Engineer: What is the target, and where is its site?

Analyst: It is large ribosomal subunit protein uL11 from Bifidobacterium longum. The site combines a proline-rich stretch with a neighbouring loop and helix. All structures and binding outcomes here are computed, not measured.

Engineer: The target sequence is: MAPKKKVSALIKLQIQAGKANPAPPLGPALGSHGVNIMDFCKAYNAQTQDKMGQVIPVEITVYEDRSFTFVLKTPPAAALLKKAAGVEKGTENPLTHKVGSVTKAQVREIAEIKMEDLSARDIEAGMKIIEGTARSMGITVTD

The starting minibinder, 65 residues long, is: PTIEELYALDNRKMSVEEQREWIRALNRAIREERPSEEDIEFFKDALRENLKTPELYRFFLEGLQ

Co-folded model of the target and the binder:
């Protein structure tokens, strides 16, 4: 295992695929930690060309020598479920207050998107995780 | 200041006059650092929606010439 540099900062942003540029909040966030803003924008845009139209969470790790790495994340399951159900906010009481619904097909699509982030062995296990999240938000799963 | 230092500032917090001065500084830095044409297009895109008035964007474009 290669030696790892010491981490100086972790920056979490949501950036539209292919559209990173130095405007706030990206420029000030990176510049305050000494990260080269244009280097990040070019690398991010190159890696997200095939995902245009999506807003992609990114976690940027800044090291003490001001170099950086980043990982692209998938959107949180809750955000994907809200979009599929057409709701803005989940419920704090899922037993008595339902706020929307999604179909099993939509759950499958979300599970497929999230498979790289889920600790699931297959798509059916992934769907069960997504359905659990939906229930906790007050979102009903329908056929 | 350098182009990097200018973009490290949050120009959304600036008044119109402060943005005008920031643009003057940015155009000066561009003439000194001579970024690539690709980088200049990034700067144009970054400013298109970020400045308080369309006149400030035109002021930026005129300063590039």
């Amino acid at each position: 295992m290669a030696p790892k540099k010491k981490v100086s900062a972790l920056i979490k942003l949501q950036i539209q695929a292919g559209k990173a540029n130095p405007a706030p909040p990206l420029g000030p966030a990176l510049g305050s930690h000494g990260v080269n803003i244009m280097d990040f924008c070019k690398a991010y845009n190159a890696q997200t060309q095939d995902k245009m139209g999506q807003v992609i969470p990114v976690e940027i790790t800044v090291y003490e020598d001001r170099s950086f790495t980043f990982v692209l994340k998938t959107p949180p399951a809750a955000a994907l479920l809200k979009k599929a159900a057409g709701v803005e906010k989940g419920t704090e009481n899922p037993l008595t207050h339902k706020v929307g619904s999604v179909t099993k097909a939509q759950v499958r699509e979300i599970a497929e998107i999230k498979m790289e982030d889920l600790s699931a062995r297959d798509i059916e296990a992934g769907m069960k995780i997504i359905e659990g999240t939906a229930r906790s938000m007050g979102i009903t799963v329908t056929d | 200041p350098t182009i990097e230092e200018l973009y490290a500032l949050d120009n959304r917090k600036m008044s119109v006059e402060e943005q005008r001065e920031w643009i003057r500084a940015l155009n000066r830095a561009i003439r000194e650092e001579r970024p690539s044409e690709e980088d200049i297009e990034f700067f144009k895109d970054a400013l298109r929606e970020n400045l308080k008035t369309p006149e400030l964007y035109r002021f930026f474009l005129e300063g590039l010439q």

Each trial is compared with the template, the best design so far. The first pairs Asn11Asp with Arg12His, in a binder loop where both original residues touch target Pro24. What happens?

Analyst: Predicted binding is weaker, and the variant has no reliable pose. The loop becomes more negative, but the effects of the two substitutions cannot be separated.

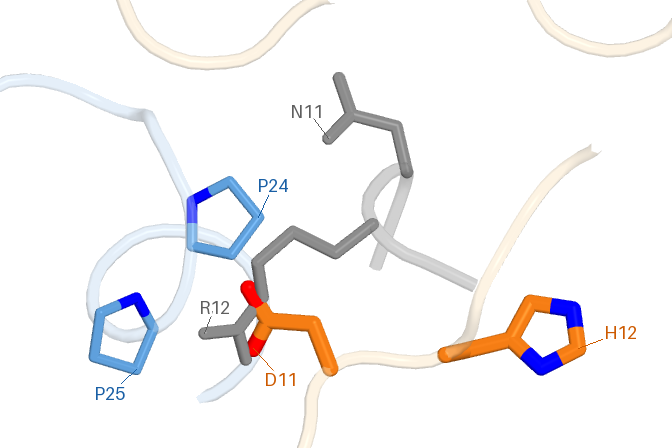
Asn11Asp and Arg12His are laid onto the template's pose near target Pro24 and Pro25, with old side chains gray, new ones orange and target residues blue. In every panel, a dashed line is a polar contact in that particular model; a bond that most other predictions lack is treated as absent in the text.

Engineer: Glu38, in the binder's third helix, only grazes target Lys42. What does Glu38Lys do?

Analyst: It ranks about level, so the template stays. Lys38 makes no consistent target contact, suggesting that this position is peripheral enough to tolerate charge reversal.

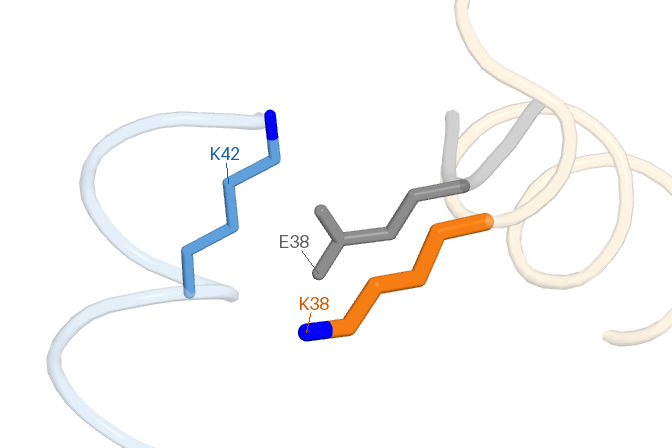
Glu38Lys is shown beside target Lys42.

Engineer: In the same helix, Ala46 rests against target Asn21, Pro22 and Ala23. How about Ala46Phe?

Analyst: That is expected to reduce affinity. No dependable binding arrangement emerges, possibly because a ring cannot fit where alanine's methyl group meets the target loop.

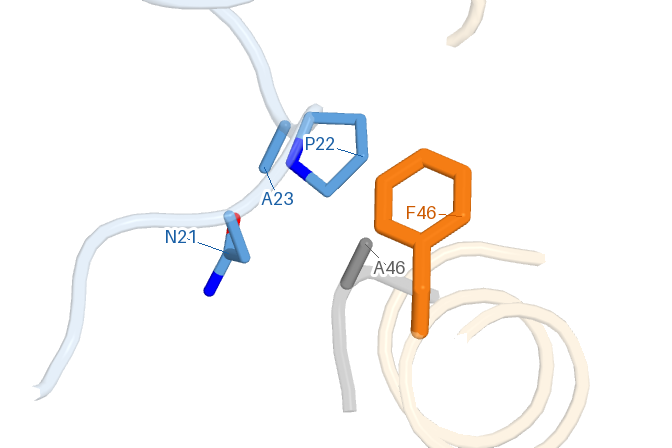
Ala46Phe is shown with target Asn21, Pro22 and Ala23.

Engineer: Next come Asp39Arg and Phe42His together. Binder Asp39 touches target Met38 and forms a salt bridge with Lys42, while binder Phe42 lies against target Asn21, Met38 and Lys42.

Analyst: The pair ranks far lower and cannot be placed with confidence. Arginine may repel the target lysine, and histidine offers a smaller, more polar surface to the methionine. Either or both could be responsible.

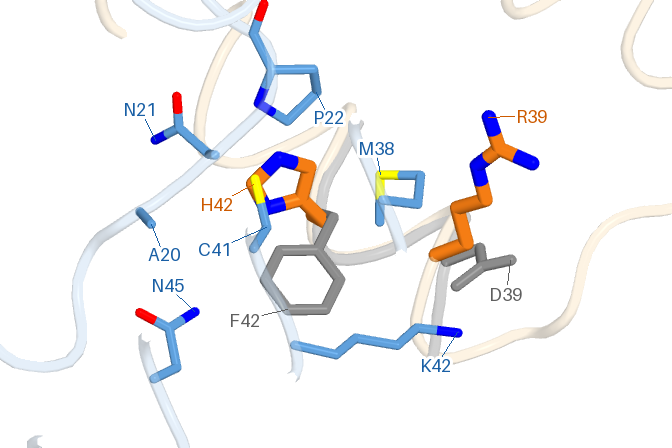
Asp39Arg and Phe42His are laid onto the template's pose near target Asn21, Met38, Cys41 and Lys42.

Engineer: What about Asn11Tyr, where the binder's asparagine meets target Pro24?

Analyst: Predicted binding is stronger, and Tyr11 joins the template. It touches the same proline. Aromatic rings often pack well against proline rings, which plausibly explains the gain.

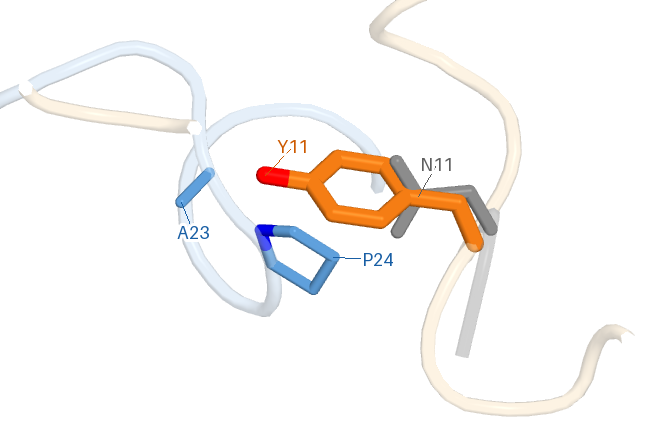
Asn11Tyr appears beside target Ala23 and Pro24.

Engineer: Binder Phe42 now contacts target Asn21, Met38, Cys41 and Lys42. How does Phe42Ile fare?

Analyst: The ranking is essentially unchanged, and phenylalanine stays. Ile42 keeps target Asn21 and Met38, while binder Glu4 gains a hydrogen bond to the Met38 backbone. A nonaromatic hydrophobic side chain seems adequate here.

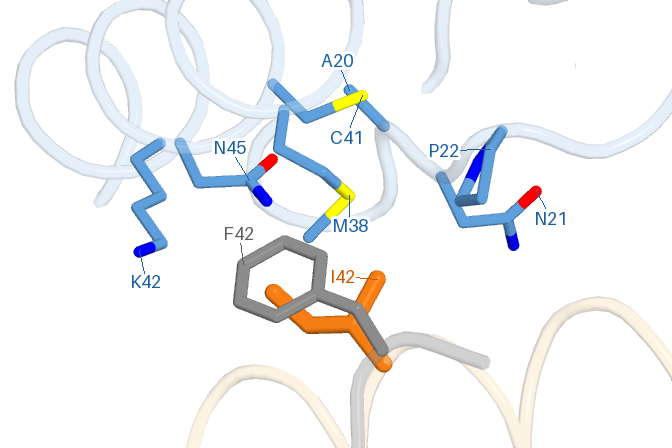
Phe42Ile appears among target Asn21, Met38, Cys41 and Lys42.

Engineer: Binder Arg12 leans on target Pro24. What follows from Arg12Glu?

Analyst: It ranks lower. Glu12 still reaches Pro24, but binder Glu4 loses its packing against target Ile37, and binder Phe43 loses target Pro22. The substitution may shift how the whole binder sits.

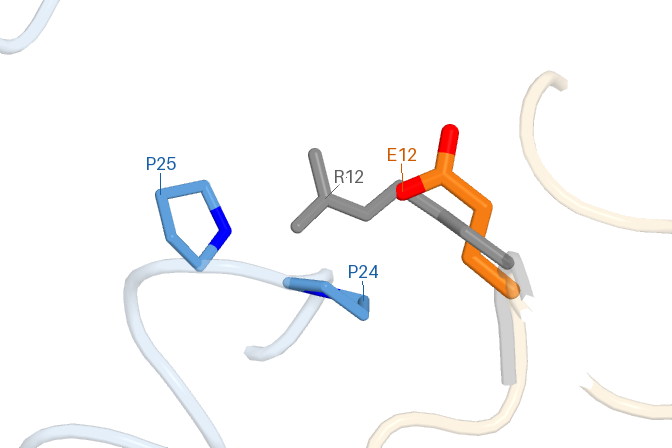
Arg12Glu is drawn with target Pro24 and Pro25.

Engineer: Now take Glu4Gln with Thr53Ser. Glu4, in the binder's first helix, touches target Ile37 and hydrogen-bonds to its backbone. Thr53, in a binder loop, has no stable target contact.

Analyst: Together they are expected to enhance affinity greatly, and both enter the template. Gln4 keeps those contacts and adds a hydrogen bond to the backbone of target Val35, while Ser53 stays unengaged. Unlike glutamate, an amide can donate as well as accept hydrogen bonds. That is a plausible explanation, though this trial isolates neither substitution.

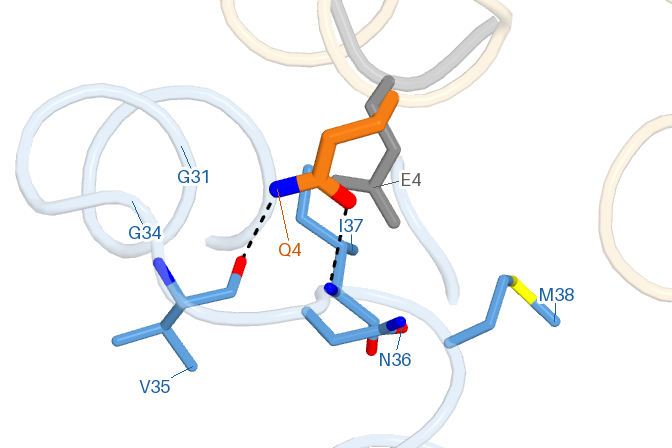
Glu4Gln is drawn with target Val35, Asn36, Ile37 and Met38.

Engineer: What if Asp39Tyr accompanies Ala46Phe? Binder Asp39 still meets target Met38 and Lys42, and binder Ala46 meets target Asn21 through Ala23.

Analyst: Predicted binding is much weaker, with no trustworthy pose. Ala46Phe alone is unfavorable in an earlier template, and removing the salt bridge may add to the cost.

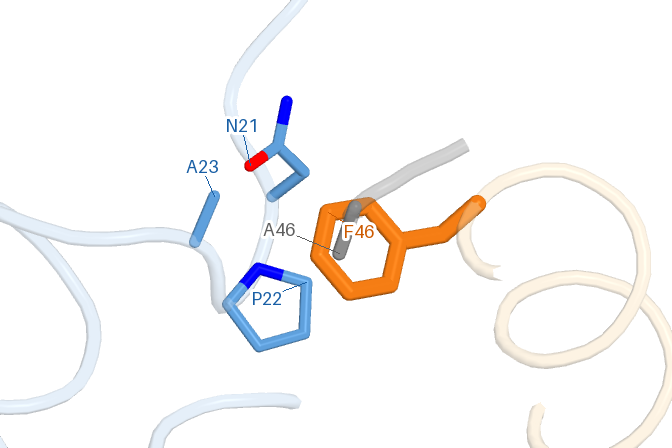
Ala46Phe is drawn beside target Asn21, Pro22 and Ala23.

Engineer: Ala8, in the binder's first helix, sits against target Gly31. And Ala8Leu?

Analyst: It ranks far lower, although Leu8 still touches Gly31. Glycine lets a neighbouring helix approach closely, so leucine's bulk probably spoils a snug fit.

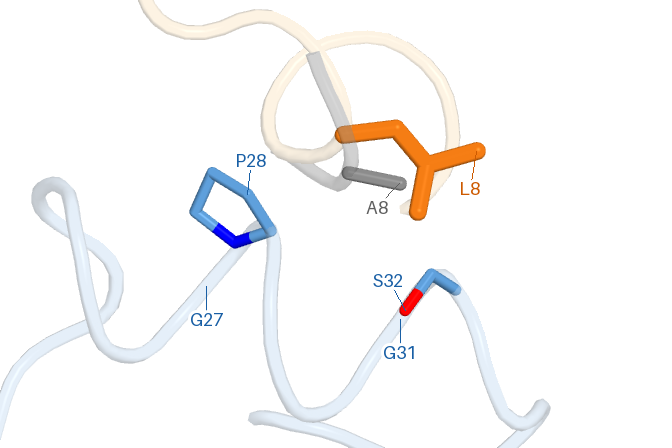
Ala8Leu is shown with target Gly27, Pro28, Gly31 and Ser32.

Engineer: What does Arg12Gln do, where the binder's arginine touches target Pro24?

Analyst: A large reduction in affinity is expected. Gln12 keeps Pro24, but binder Phe43 again loses target Pro22. Since a neutral replacement also suffers, added negative charge cannot be the whole explanation. Arginine's length or positive charge may matter, but the contacts do not say which.

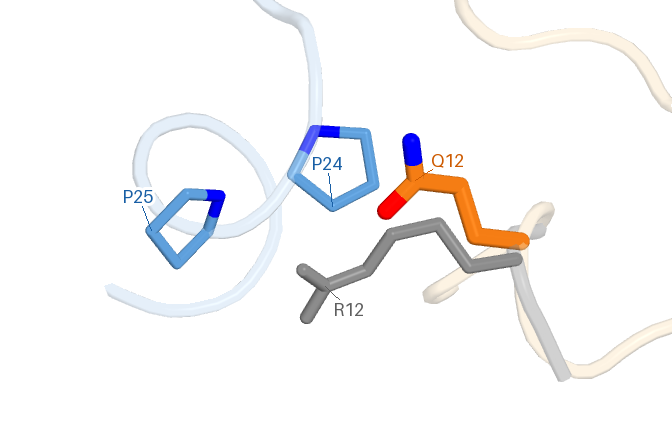
Arg12Gln appears near target Pro24 and Pro25.

Engineer: Consider Asp45Ser with Ala46Leu. Binder Asp45 just brushes target Asn21, and binder Ala46 lies against target Asn21, Pro22 and Ala23.

Analyst: This variant ranks far below the template, and its placement is uncertain. Crowding at position 46 would agree with the phenylalanine trials, although the serine may contribute.

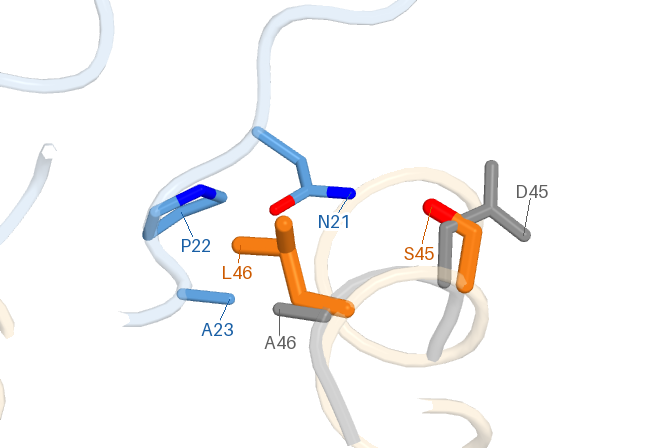
Asp45Ser and Ala46Leu are laid onto the template's pose beside target Asn21, Pro22 and Ala23.

Engineer: Binder Gln4 hydrogen-bonds to the target backbone at Val35 and Ile37, and packs against Ile37. What about Gln4Ile?

Analyst: Predicted binding is far weaker. Ile4 touches target Asn36 instead, and binder Glu38 picks up target Lys42. Isoleucine's side chain cannot form hydrogen bonds, which supports the idea that glutamine's bonds matter.

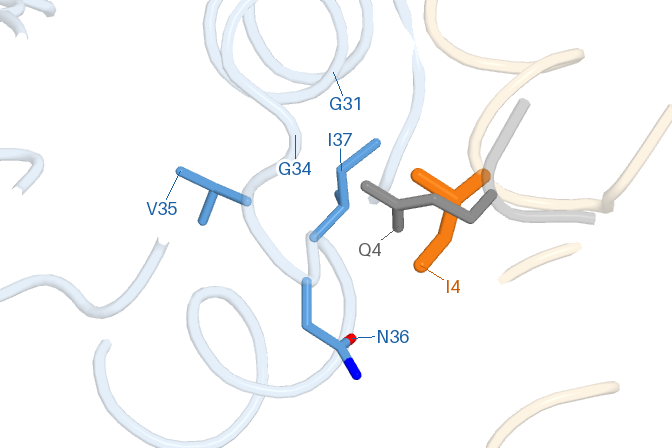
Gln4Ile is shown with target Val35, Asn36 and Ile37.

Engineer: In that same helix, Tyr7 rests on target Pro22. How does Tyr7Phe compare?

Analyst: It ranks higher and becomes the template. Phe7 keeps Pro22, and binder Asp45 now settles against target Asn21. The ring seems to be what counts, and dropping the hydroxyl may suit this nonpolar spot.

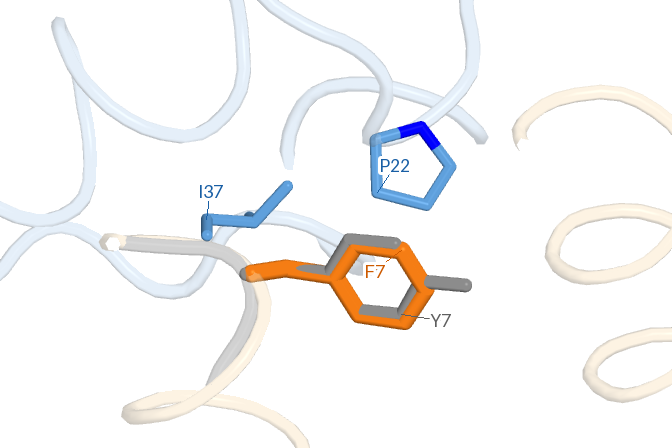
Tyr7Phe appears with target Pro22 and Ile37.

Engineer: With binder Asp45 against target Asn21, what comes of Asp45Leu?

Analyst: Predicted binding hardly changes, so aspartate stays. Leu45 only skims Asn21, and binder Ala46 loses its contact with that residue, suggesting that these particular contacts contribute little.

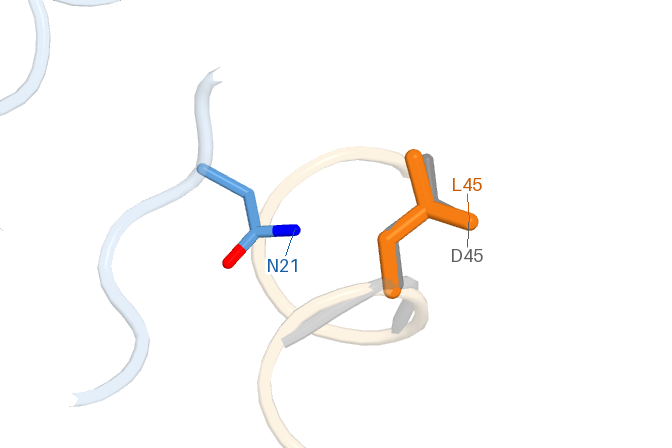
Asp45Leu is shown beside target Asn21.

Engineer: Asn50, in a binder loop, lightly touches target Ala23 and Pro24. What does Asn50Met do?

Analyst: It is expected to reduce affinity. Met50 packs against both, and binder Phe42 gains target Pro22. However, binder Asp10 and Tyr11 lose target Pro24, and Phe42 loses target Lys42. Methionine may displace contacts more useful than those it adds.

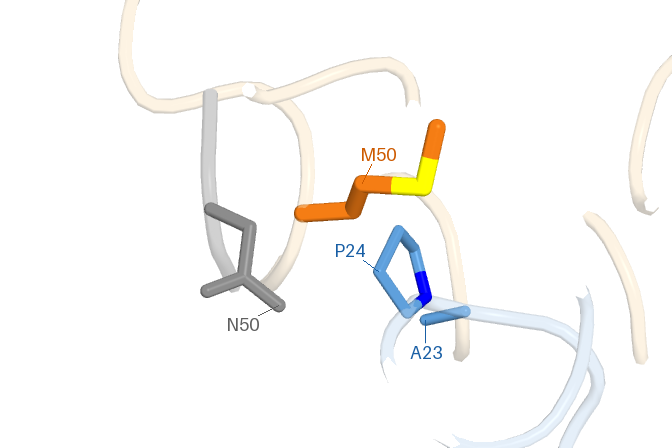
Asn50Met is drawn with target Ala23 and Pro24.

Engineer: Which design ranks highest overall?

Analyst: The one carrying Glu4Gln, Tyr7Phe, Asn11Tyr and Thr53Ser. It ranks far above the start, and its interface is confidently predicted. Its sequence is: PTIQELFALDYRKMSVEEQREWIRALNRAIREERPSEEDIEFFKDALRENLKSPELYRFFLEGLQ

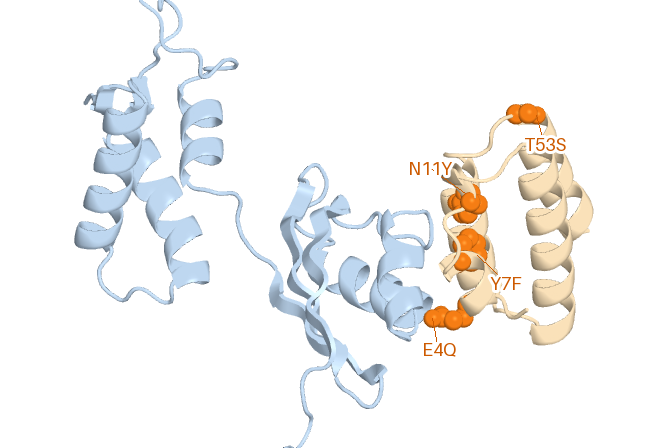
The final complex shows the target in pale blue and the binder in pale orange, with side chains that differ from the start as orange spheres.

Engineer: So what does this target want from a binder?

Analyst: The predictions favor aromatic rings against its prolines, with binder Phe7 on Pro22 and binder Tyr11 on Pro24. They also favor glutamine at position 4, bonding to the target backbone at Val35 and Ile37, and arginine over glutamate or glutamine at 12. Around target Met38, the design keeps hydrophobic residues at 42 and 43, with isoleucine tolerated at 42. Binder Asp39 pairs with target Lys42, though no trial changes it alone.

Binder positions 38 and 45 appear tolerant. The predictions argue against bulk at 8 and 46, where alanine fits closely, against isoleucine at 4, and against methionine at 50, which seems to compete with the binder's own loop for target Pro24.